A minibinder and its variants against ribosomal protein uL22

The surface covered by this binder is a set of beta strands and neighboring loops on uL22, a protein of the bacterial large ribosomal subunit. It combines exposed hydrophobic side chains with charged ones, several of them basic. The binder, a helical protein of 80 residues, lay against it with its first two helices.

Target sequence: MPLRERGEALKNETPHTYALARARYVRMSPRKVRRVVDLIRGKSLEEARAILRYTPHRAARVVAKVLESAAANGINDDRKNMLEDRMYVKAAFVDEGPALKRALPRARGSAHMIKKRTSHITIVVGEKNG

Starting binder sequence: SSAIRAAVVDYIRKLIEFFRSHGIPVEDPENRAIIRELAQSYMQDLKELAGDHDNSPEVLAAFARFVAEALDRLVAEYQQ

This is the structural model for those sequences.
């Protein structure tokens, strides 16, 4: 058989087109970030942008940056070639990151550690069939 | 390394549960690829936290195989 059949690399189980982006070690509690992330899950890219622009929450800025990174990864990756007007938020969620421990400069109560919760934000954009 | 692998298995399980609870079928090859990519990223995070900076192609390939095999096993468990 000719080498033409070796082009089966194009026939590997290539999934539907998606792109993702993550923000790690965001210094906001997962609960607060989830309130914003939950608003955009399932929305078109255009709708998600609008929601985040008009959401008066500190996390909206960070979530918007992750959304734009995910979209850019899909548009600019020559292997994906995703169409911006077909993009939507396929998955969006927040993982609890490692807690940042800070010792208070206090007397001999050495157990006075405060924990600052961090978040890992993940946004996956998919492409709707036209 | 053993602790990292166990943590990654737990993470994959949580991702599968999250996807299923939101109507995202984990049997779909695209969704499995998403979970695999996320799990590989999580493993890398754990390596960095542990001070493991060995990112040779052989090490990364071994981790990728581990993640793929763990994902396949866990998805099969949810289908039973």

All structures and binding changes described here were computed, and none was measured in a laboratory. Each variant added one mutation to the best design so far, and only favored mutations were carried forward.

Valine in place of Ile34, in the binder's second helix, was disfavored by the calculation. Isoleucine had rested against the target's Tyr18, Lys90 and Val124. Valine, smaller by one carbon, no longer reached Lys90, which suggests that the extra bulk helped fill this site.

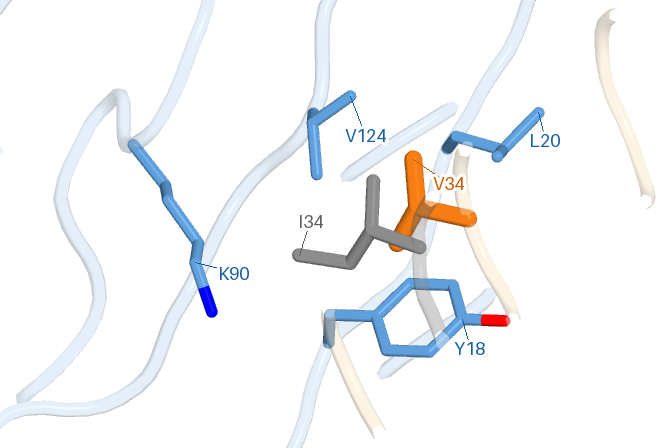
Valine (orange) in place of Ile34 (gray), with the target's Tyr18, Leu20, Lys90 and Val124 in blue. Throughout, dashed lines are the polar contacts of just the one model drawn; the text follows the consensus of the predictions, so the two can differ.

Aspartate in place of Leu38, a turn further along, was strongly disfavored. Leucine had covered the target's Leu20, Phe93 and Thr122, whereas the variant could not be placed reliably on the target. Burying a charge against this largely nonpolar patch probably cost too much.

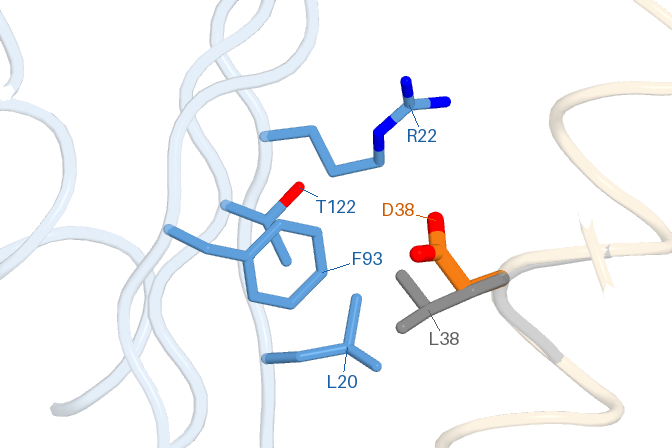
Aspartate in place of Leu38, laid onto the earlier design's pose, with the target's Leu20, Phe93 and Thr122.

Leucine in place of Asp28, in a binder loop, made little difference to the calculation. The aspartate had only grazed the target's His16, and leucine found no lasting partner. The binder's Glu30 lost contact with His16 and a hydrogen bond to the backbone of the target's Thr17, apparently at little cost.

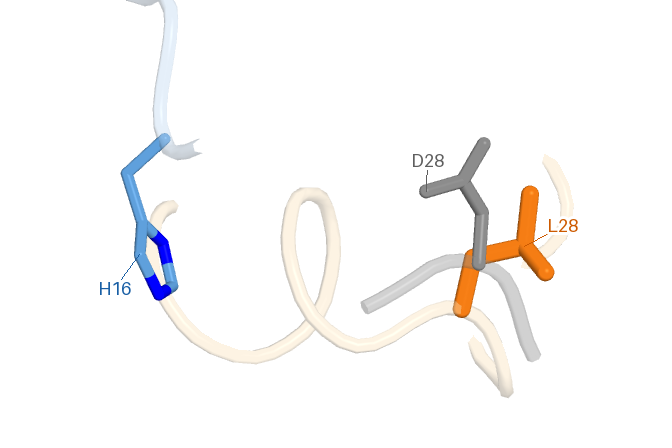
Leucine in place of Asp28, with the target's His16.

Glutamine in place of Asp45, in the second helix, was heavily disfavored. Aspartate had formed salt bridges with the target's Arg22 and Arg24, and without it no dependable binding arrangement was predicted. Glutamine can form hydrogen bonds, but its lack of a negative charge probably made it a poor partner for the arginines.

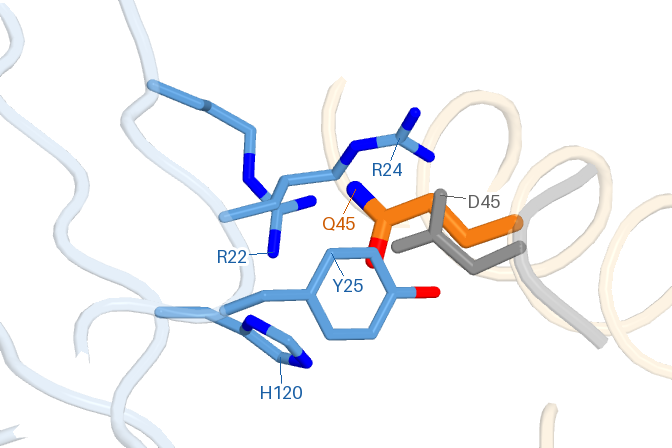
Glutamine in place of Asp45, with the target's Arg22, Arg24, Tyr25 and His120.

Isoleucine in place of Leu38 was favored, and this variant became the best design so far. Isoleucine stayed against the target's Phe93 and Thr122 but left Leu20, while the binder's Phe19 came to rest on the target's Ala91. Unlike aspartate, it kept the site hydrophobic, and its different branching may have let the helices settle more snugly.

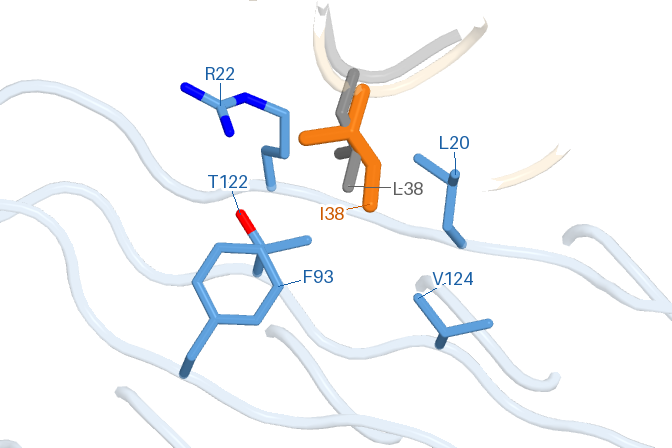
Isoleucine in place of Leu38, with the target's Leu20, Phe93 and Thr122.

Methionine in place of Phe18, in the first helix, was neither favored nor disfavored. Phenylalanine by now lay against the target's Arg41 and Phe93, and methionine kept only Phe93. Elsewhere, the binder's Glu30 met the target's Thr17, and its Asp45 shifted its packing from the target's Arg24 to Pro98. A flexible hydrophobic side chain seemed an adequate substitute for the ring, but phenylalanine stayed.

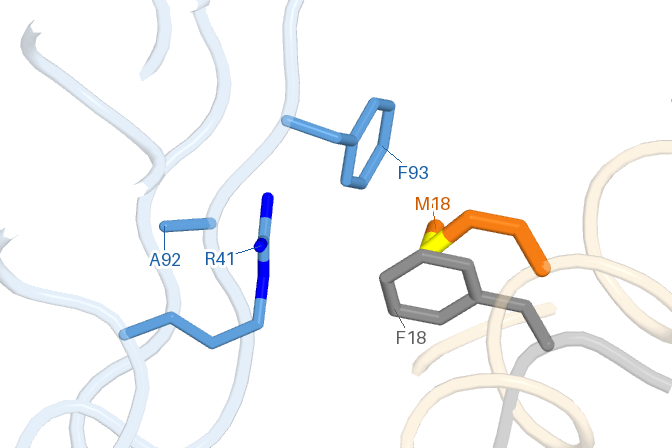
Methionine in place of Phe18, with the target's Arg41, Ala92 and Phe93.

With arginine in place of Tyr42, in the second helix, the variant was favored and carried forward. Tyrosine had made no consistent contact, while arginine brushed the target's Asp95, Glu96 and His120. The binder's Glu48 gained a hydrogen bond to the target's Tyr25, and its Ser41 settled against the target's Arg22, although its Asp45 lost some packing on the target's Arg24. Attraction between the new positive charge and the acidic target residues may have helped, as may these neighboring adjustments.

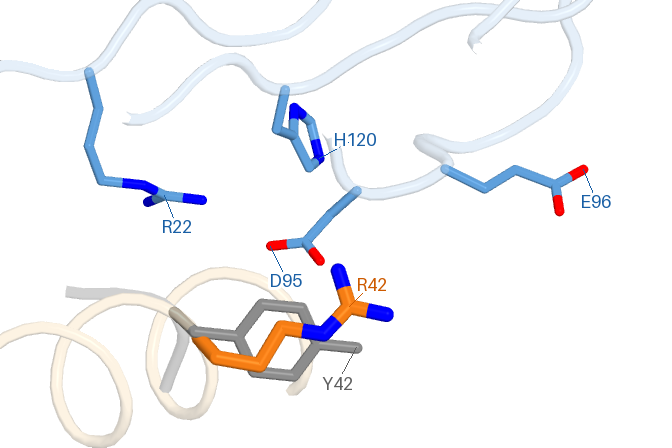
Arginine in place of Tyr42, with the target's Asp95, Glu96 and His120.

Phenylalanine in place of His22, in the first helix, left the prediction essentially unchanged. Either ring leaned on the target's Arg41, so histidine's polar atoms appeared to add little there.

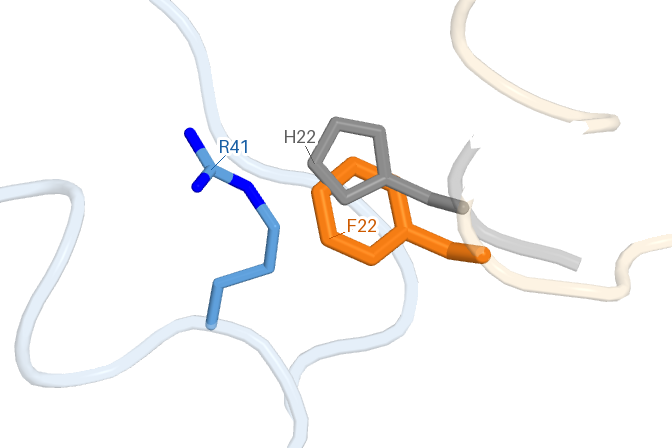
Phenylalanine in place of His22, with the target's Arg41.

Isoleucine in place of Val75, in the third helix, was neutral in the calculation. Neither side chain made sustained contact with the target, so the added carbon presumably had nothing to offer the interface.

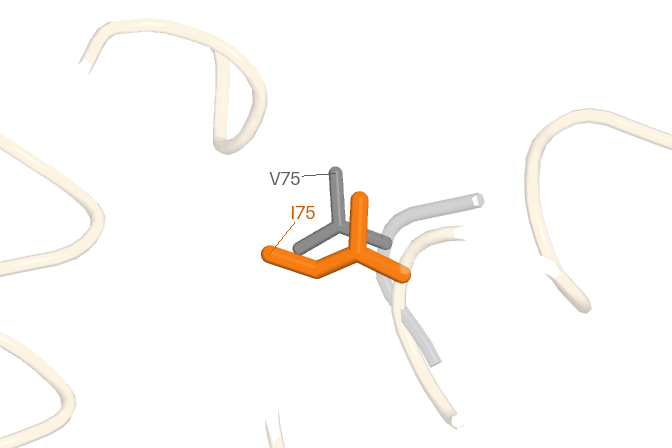
Isoleucine in place of Val75, with no target residue close enough to be drawn.

Tryptophan in place of Phe18 was disfavored. The larger ring kept the contacts with the target's Arg41 and Phe93 and also reached Ala91 and Ala92. The contacts alone do not explain the result, though tryptophan may have been too bulky for a site that accepted phenylalanine and methionine.

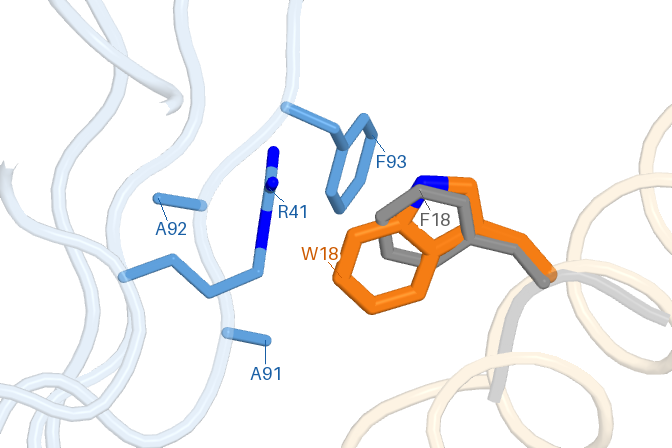
Tryptophan in place of Phe18, with the target's Arg41, Ala91, Ala92 and Phe93.

Glutamine in place of Asn31, early in the second helix, was sharply disfavored by the calculation. Asparagine had formed a hydrogen bond with the target's Lys90, which glutamine only skimmed. The binder's His22 also parted from the target's Arg41, while its Ser41 gained a hydrogen bond to the target's Arg22. Since asparagine and glutamine end in the same amide, the extra length probably put that group out of position.

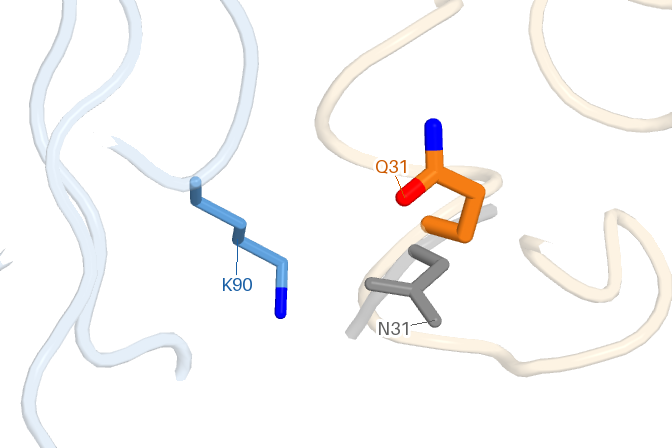
Glutamine in place of Asn31, with the target's Lys90.

Putting tryptophan in place of Glu48, toward the other end of that helix, gave a disfavored variant. Glutamate had made a salt bridge with the target's Arg24 and a hydrogen bond with its Tyr25, whereas tryptophan made only glancing contact with Tyr25. Contacts also shifted at the binder's Ser41 and Asp45, but apparently did not make up for the lost polar pairing.

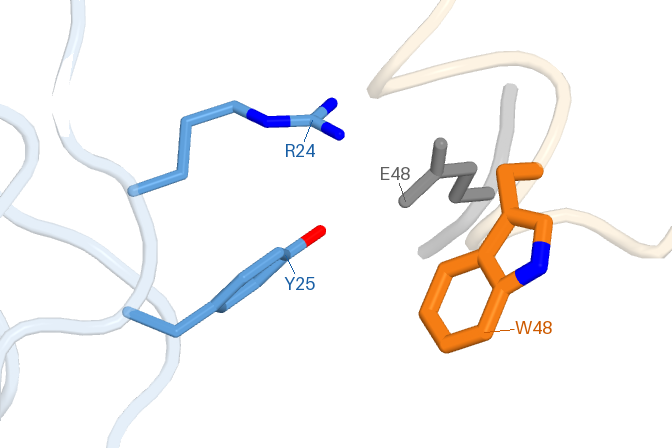
Tryptophan in place of Glu48, with the target's Arg24 and Tyr25.

Methionine in place of Glu37, midway along the second helix, was strongly disfavored. Glutamate had formed a hydrogen bond with the target's Tyr18 while lying against its Leu20, and the variant's placement was too uncertain to interpret. Methionine could in principle cover a leucine, but it accepts hydrogen bonds poorly, so the missing carboxylate was the likely cause.

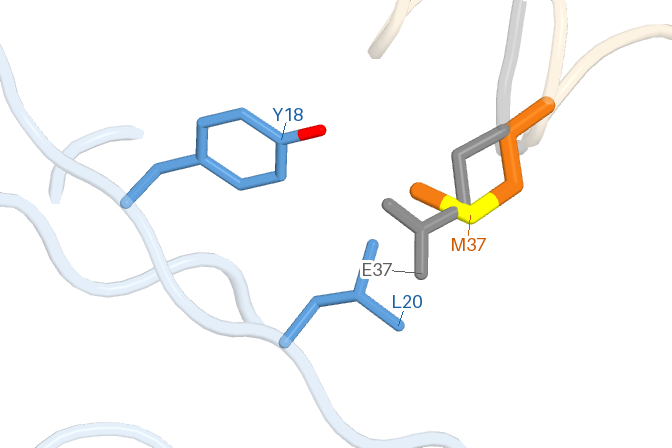
Methionine in place of Glu37, with the target's Tyr18 and Leu20.

Glutamine in place of Phe18 was disfavored by a wide margin. Where the ring had sat against the target's Arg41 and Phe93, glutamine made only faint contact with them and with Ala92. New hydrogen bonds, from the binder's Ser41 to the target's Arg22 and from the binder's Arg42 to the target's Glu96 backbone, did not rescue it. Methionine is similar in size and had been tolerated, which points to polarity as the problem.

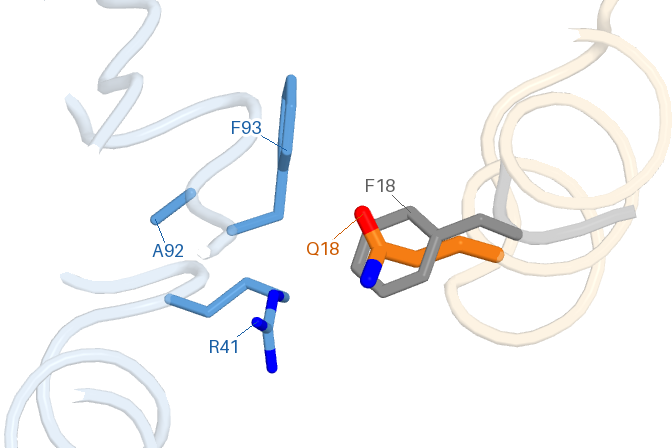
Glutamine in place of Phe18, with the target's Arg41, Ala92 and Phe93.

Glycine in place of Ser41, in the second helix, was favored by the calculation and joined Ile38 and Arg42 in the best design so far. Serine had pressed against the target's Arg22, which glycine scarcely met, and the binder's Ile38 now reached the target's Leu20. Glycine usually destabilizes a helix, but removing the side chain may have allowed a closer fit on the hydrophobic patch.

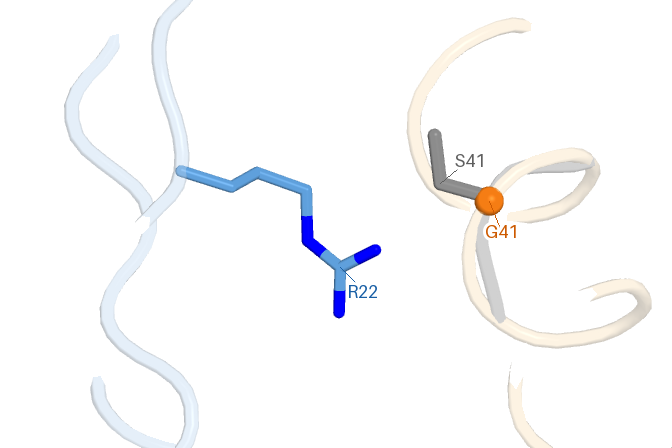
Glycine in place of Ser41, with the target's Arg22.

With asparagine in place of Asp45, the variant was heavily disfavored. The salt bridges with the target's Arg22 and Arg24 gave way to hydrogen bonding and packing with Arg24 alone, and the binder's Ile38 lost the target's Leu20. Asparagine has nearly the shape of aspartate, so this result, together with that for glutamine, suggests that the charge mattered here.

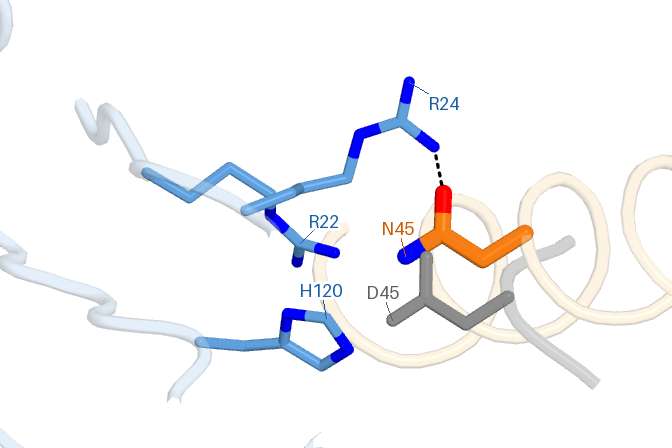
Asparagine in place of Asp45, with the target's Arg22, Arg24 and His120.

Tyrosine in place of Leu15, in the first helix, came out about even and was not kept. It preserved leucine's contact with the target's Phe93 and reached the target's Asp95, gaining a hydrogen bond there as the binder's Tyr11 lost its own. The binder's Lys14 gained a salt bridge with Asp95 but approached the target's Arg34. Its Arg42 likewise neared the target's Arg22, and its Ile38 left the target's Leu20. The gains plausibly balanced the lost contacts and the repulsion between like charges.

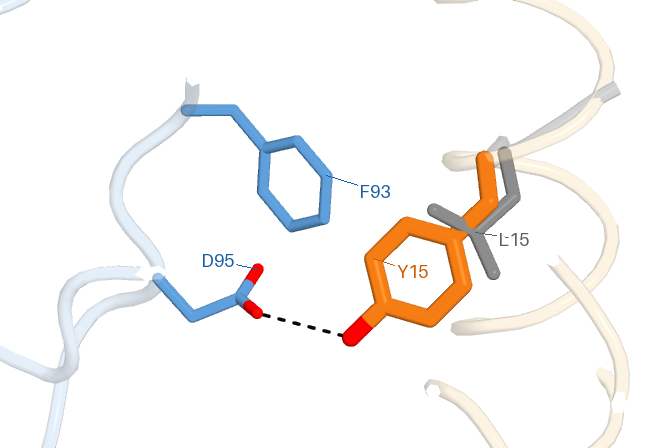
Tyrosine in place of Leu15, with the target's Phe93 and Asp95.

The best design overall had isoleucine in place of Leu38, glycine in place of Ser41 and arginine in place of Tyr42. The calculation strongly favored it over the starting design, and its interface was predicted with confidence.

Final binder sequence: SSAIRAAVVDYIRKLIEFFRSHGIPVEDPENRAIIREIAQGRMQDLKELAGDHDNSPEVLAAFARFVAEALDRLVAEYQQ

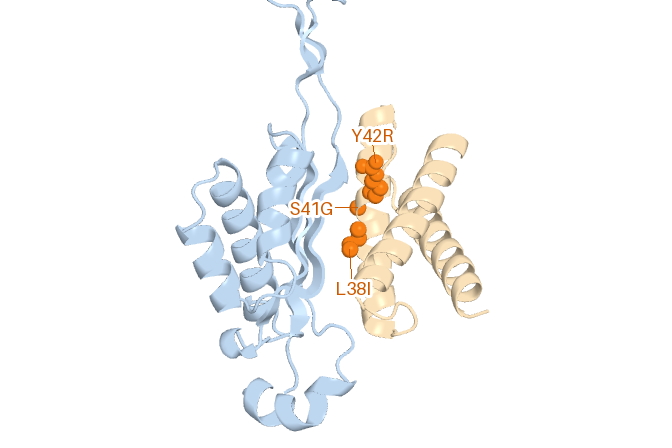
The final complex, with the target in pale blue, the binder in pale orange and the side chains that differ from the start as orange spheres.

Against this surface, the predictions favor a well-fitted hydrophobic center. That means binder Ile34 over the target's Tyr18, Lys90 and Val124, binder Ile38 over the target's Leu20 and Phe93, and phenylalanine or methionine at binder position 18, also on Phe93. The binder's Leu15, Phe19 and His22 extend this packing, with tyrosine tolerated at 15 and phenylalanine at 22.

Around that center, they favor polar groups of matching length and charge: the binder's Asn31 for the target's Lys90, its Glu37 for the target's Tyr18, its Asp45 for the target's Arg22 and Arg24, and its Glu48 for the target's Arg24 and Tyr25. They also prefer glycine at binder position 41 and arginine at 42, near the target's Asp95 and Glu96. The binder changes they argue against are shrinking Ile34, placing an acid at 38, making 18 polar or oversized, lengthening Asn31, and removing the negative charge at 37, 45 or 48.